Substitutions in a minibinder against a Burkholderiaceae DNA-binding protein

Target sequence: MTGEAELAARIAQTACQIREWCQRNDYAITIDDCIPERAAARVLGYRSPDALRKQVSDGRNLMNYRLRGNVRHYPVLDVARIIEAGWNRNGK

Starting binder sequence: DLEEAKKMFEKMSEEQLQQAKDVLIILLMFYMEKEEHHHNHEVRRIASFLAQLIPIVMNILQRKRNQ

Helices 2 and 3 of the 67-residue binder lie against a target helix bearing Ala5, Ala8, Ala9, Ala12, Gln13, Cys16 and Arg19. Helix 3 also reaches target Asp32, Asp33 and Pro75. All structures and outcomes here are computed, not measured. Each design is compared with the template, the best binder so far, and substituted residues always belong to the binder.

1. Glu35→Asp/Met58→Lys shortens an acid near target Asp78 and replaces a methionine resting on target Gln13. Adding the pair is expected to make binding weaker. No reliable pose emerges. Aspartate keeps the like charge and lysine may pack less well, but their effects cannot be separated.

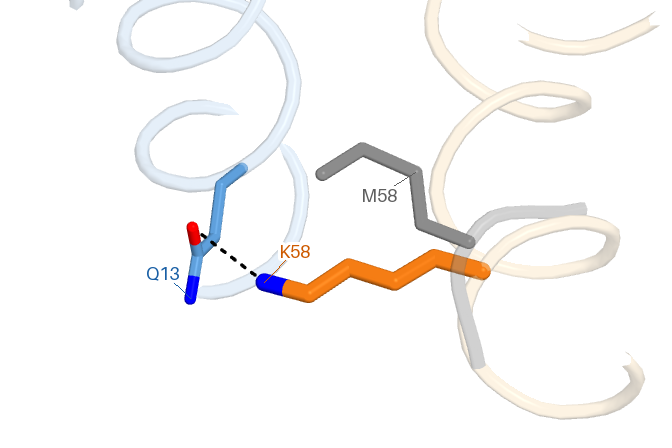
Met58→Lys beside target Gln13, with the old side chain gray, the new one orange and target residues blue. Only one of the repeated predictions is pictured each time, with dashes for its possible hydrogen bonds; the text goes by what most predictions agree on, which may be fewer bonds.

2. Leu28→Gly removes a helix 2 side chain that packs against target Ala8. Incorporating it is predicted to reduce affinity. The binder has no dependable placement, perhaps because glycine both loses nonpolar contact and loosens the helix.

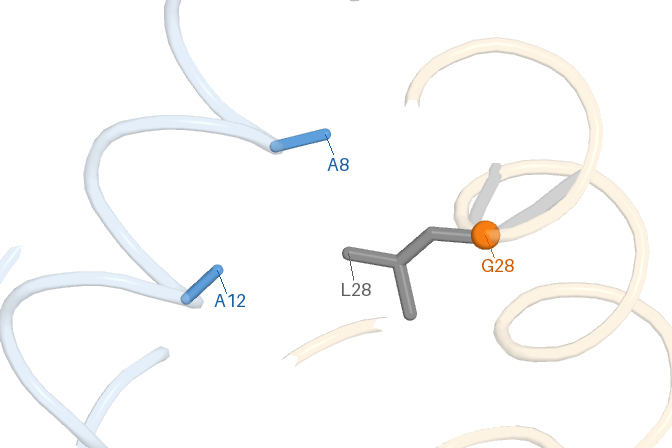
Leu28→Gly, overlaid on the template's pose, with target Ala8 and Ala12.

3. Leu28→Val/Arg45→Thr alters the same Ala8 contact and an arginine that grazes target Ile31 and Asp32. The pair is predicted to impair binding. The pose is uncertain. Valine, like glycine, may fall short of Ala8, although threonine could also be responsible.

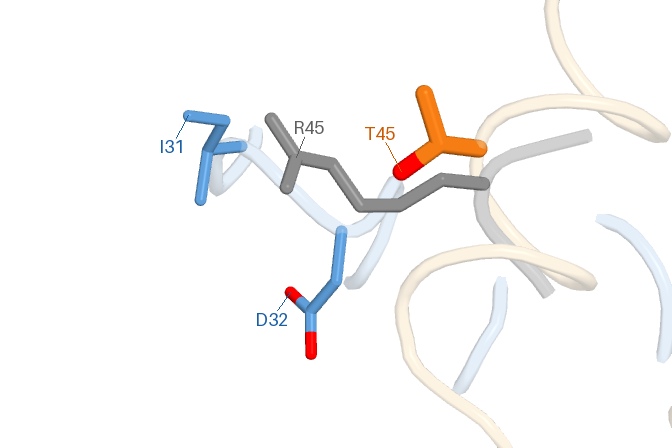
Arg45→Thr near target Ile31 and Asp32.

4. Ala47→Leu enlarges a helix 3 residue in marginal contact with target Leu77. For this variant, the modelled interface binds worse. No convincing complex forms, suggesting that there is too little room for leucine.

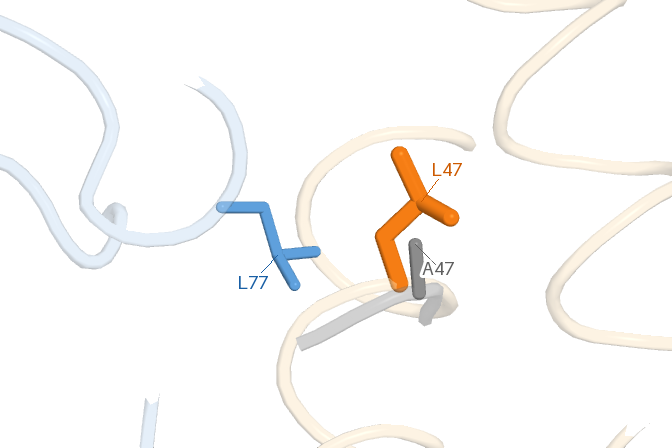
Ala47→Leu near target Leu77.

5. Ser48→Ile replaces a serine that touches and hydrogen-bonds to target Asp33. Adding it is predicted to make binding weaker. The binding mode is unresolved. Isoleucine cannot supply that hydrogen bond and would put nonpolar bulk beside a carboxylate.

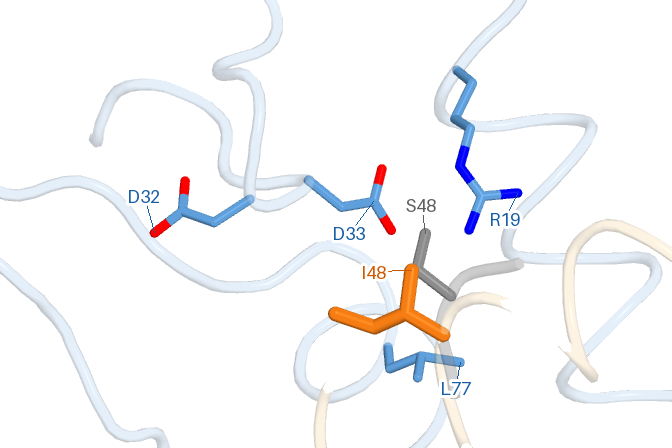
Ser48→Ile among target Arg19, Asp32, Asp33 and Leu77.

6. Met58→Gln changes the contact with target Gln13 on its own. Incorporating it is expected to reduce affinity. No pose can be trusted. Together with design 1, this hints that methionine packs better here than a polar side chain of similar length.

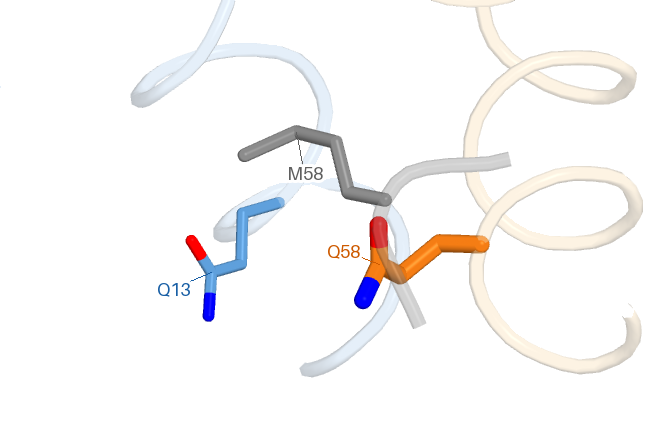
Met58→Gln beside target Gln13.

7. Pro55→Val replaces a helix 3 proline lying against target Ala12 and Cys16. It is predicted to improve binding by a large margin. Valine keeps both contacts and adds target Gln13. It also restores the backbone NH that proline lacks, so a more regular helix may contribute alongside the extra packing. This design becomes the template.

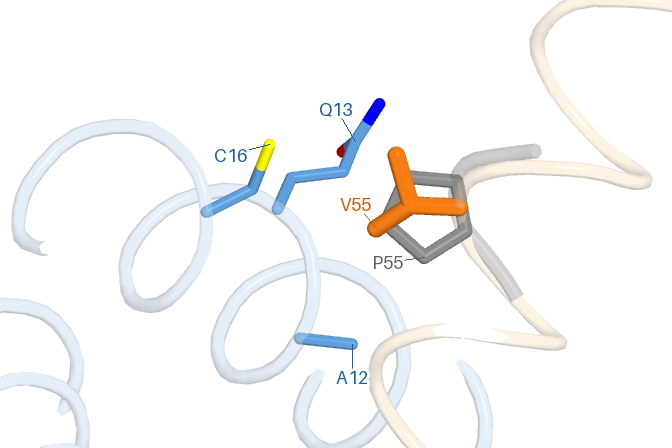
Pro55→Val with target Ala12, Gln13 and Cys16.

8. Ala51→Phe puts an aromatic ring where alanine meets target Ala12. For this variant, the predicted interface binds far worse. The binder has no reliable pose, likely because the helices approach too closely to admit a ring.

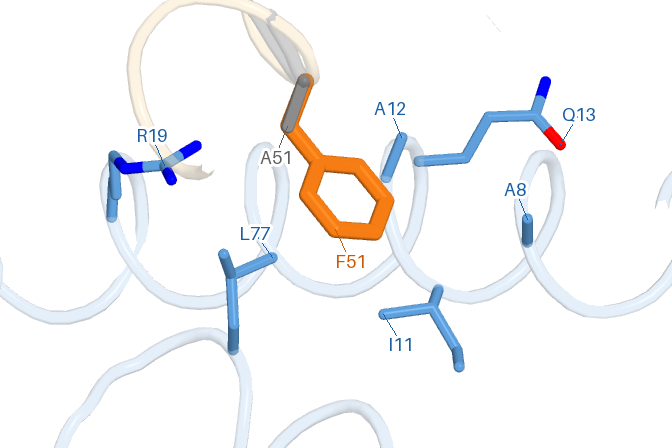
Ala51→Phe, overlaid on the template's pose, with target Ala8, Ile11, Ala12, Gln13, Arg19 and Leu77.

9. Glu35→Thr/Ala47→Ile removes the acid near target Asp78 and enlarges the residue that brushes target Leu77. Adding both is expected to make binding much weaker. Placement is uncertain. Crowding at position 47 would agree with design 4, but threonine may share the cost.

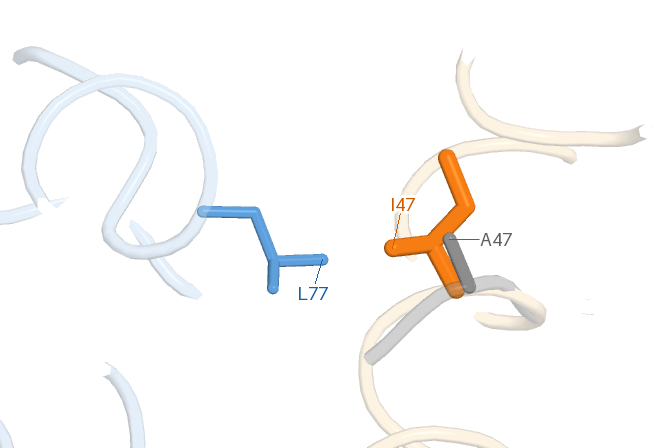
Ala47→Ile near target Leu77.

10. Glu36→Arg/Ile54→Val reverses the charge of a residue with no lasting target contact and trims one that packs on target Ala12. Incorporating the pair is predicted to boost affinity. Val54 keeps the Ala12 contact, while Arg36 only skims target Arg81, a like charge. These contacts do not explain the gain. Both substitutions enter the template.

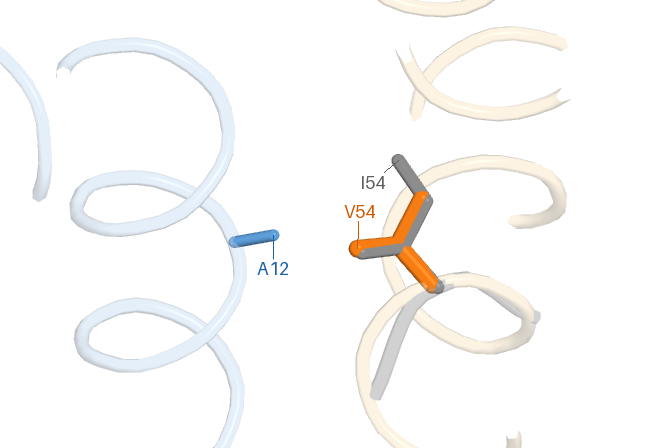
Ile54→Val beside target Ala12.

11. His41→Pro/Ala51→Ser changes residues that rest on target Asp32 and Ala12, respectively. The pair is expected to improve binding. Both contacts persist, and Ser51 adds a hydrogen bond to target Arg19. Binder Met29 also gains contact with target Ala8, and binder Met32 with target Leu77. Serine may add a polar bond with little bulk, while proline is often well accommodated near the start of a helix. Neither can be credited alone, and both are carried forward.

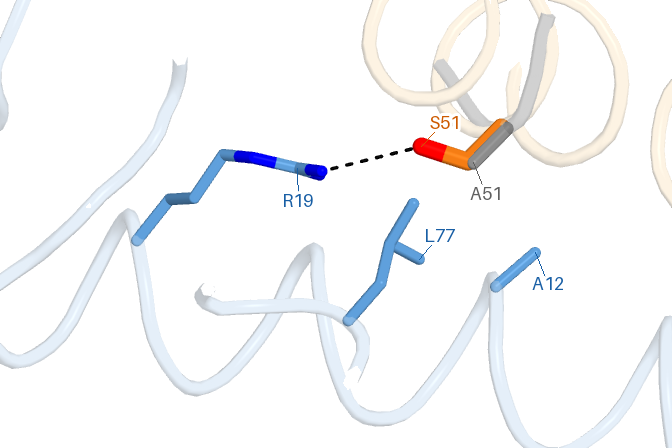
Ala51→Ser with target Ala12, Arg19 and Leu77.

12. Arg44→Asp/Val54→Ala shrinks the contact with target Ala12 and replaces an arginine that forms a salt bridge with target Asp32. That arginine also packs on target Cys34 and Pro75, near the like-charged target Arg66. For this variant, the computed interface binds far worse. No credible pose remains. Aspartate would turn attraction to Asp32 into repulsion, and reduced packing at position 54 may add to the loss.

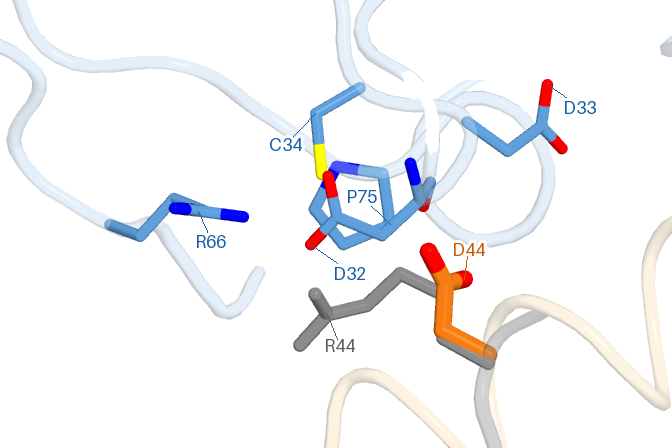
Arg44→Asp, overlaid on the template's pose, with target Asp32, Asp33, Cys34, Arg66 and Pro75.

13. Ala47→Lys/Val54→Ser places a long, charged residue at the slight contact with target Leu77 and a small, polar one at the contact with target Ala12. Adding both is predicted to make binding much weaker. The complex is poorly defined. Crowding at 47 and lost nonpolar contact at 54 are both plausible causes.

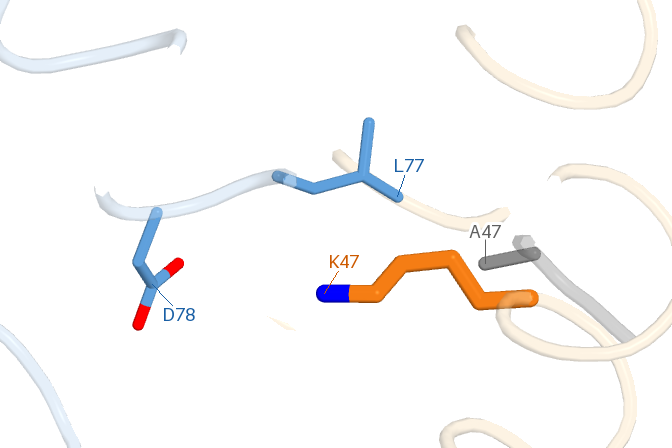
Ala47→Lys near target Leu77 and Asp78.

14. Ser48→Ile/Ser51→Asn replaces two serines. In the template, Ser48 hydrogen-bonds to target Arg19 and Asp33, and Ser51 bonds to Arg19 while touching target Ala12. Incorporating the pair is expected to reduce affinity sharply. Ile48 still touches Asp33 but loses both bonds, whereas Asn51 keeps its contacts and adds a bond to the Ala12 backbone. Elsewhere, binder Met32, His39 and Arg44 lose interactions with target Ala8, Asn64 and Cys34, respectively. Design 5 points to isoleucine as a likely cause, though the larger asparagine may also shift the binder.

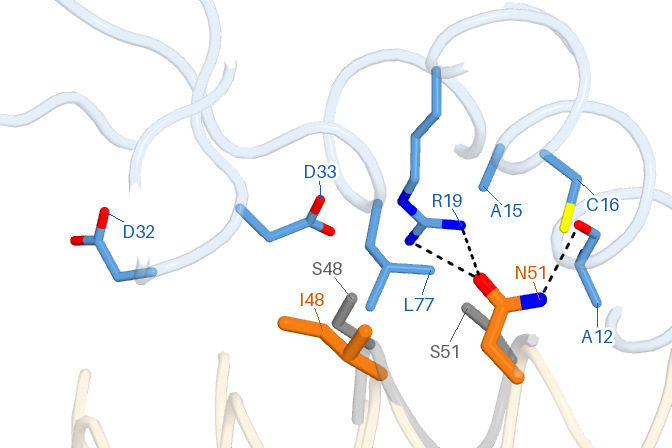
Ser48→Ile/Ser51→Asn with target Ala12, Ala15, Cys16, Arg19, Asp32, Asp33 and Leu77.

15. Pro41→Leu/Ser51→Ala replaces the proline on target Asp32 and the serine that touches target Ala12 and bonds to target Arg19. The pair is predicted to impair binding. Both positions keep their packing, but the Arg19 bond disappears. So do the methionine contacts gained in design 11 and a hydrogen bond from binder His39 to target Asn64. This supports the value of Pro41 and Ser51 together without isolating either.

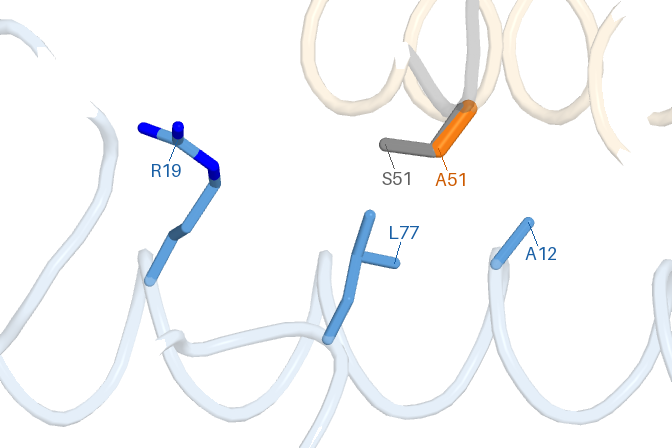
Ser51→Ala with target Ala12, Arg19 and Leu77.

16. His39→Asn changes a residue in the binder's loop that packs against and hydrogen-bonds to target Asn64. For this variant, the predicted interface binds better. Asn39 still touches Asn64 but bonds instead to the backbone of target Tyr65. Binder Glu35 gains hydrogen bonds to Asn64, one involving backbone, and binder Met32 reaches target Ile11. The smaller amide may let the loop and helix 2 settle closer. The substitution is retained.

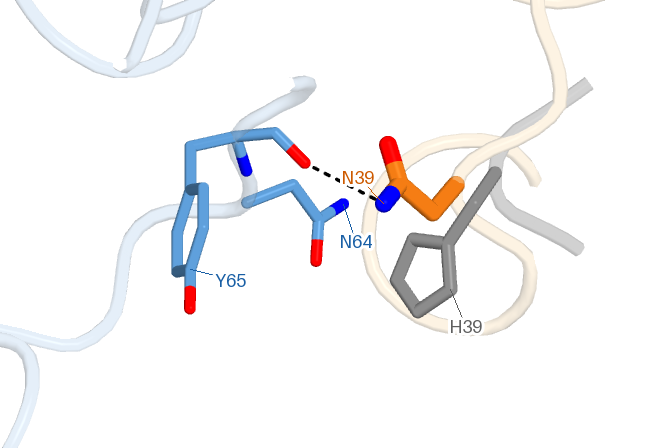
His39→Asn with target Asn64 and Tyr65.

Design 16 is the best overall and carries Glu36→Arg/His39→Asn/His41→Pro/Ala51→Ser/Ile54→Val/Pro55→Val. It has a confidently modelled interface and is predicted to bind far better than the starting binder.

Final binder sequence: DLEEAKKMFEKMSEEQLQQAKDVLIILLMFYMEKERHHNNPEVRRIASFLSQLVVIVMNILQRKRNQ

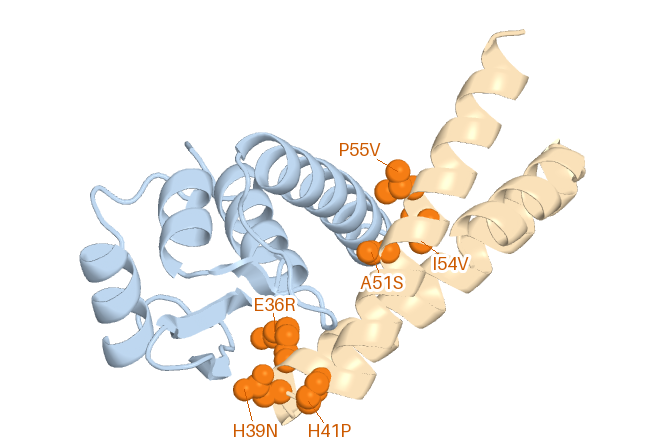
The final complex, with the target pale blue, the binder pale orange and side chains that differ from the start as orange spheres.

Against the target's alanine-rich helix, the predictions favor nonpolar side chains. Binder Ile25, Leu28, Met29 and Met32 cover the region around target Ala5 and Ala8, while binder Val54, Val55 and Met58 cover target Ala12, Gln13 and Cys16. Valine in place of proline at 55 gives the largest predicted gain from one substitution. Between these groups, small binder residues are preferred: alanine at 47, and serines at 48 and 51 to hydrogen-bond with target Asp33 and Arg19. At the polar edge, the models favor binder Arg44 paired with target Asp32, Pro41 alongside it, and Asn39 against target Asn64 and Tyr65.

The predictions disfavor glycine at binder position 28, leucine at 47, isoleucine at 48, phenylalanine at 51 and glutamine at 58. An acid at 44 and residues smaller than valine at 54 also appear unfavorable, although these occur only in paired substitutions.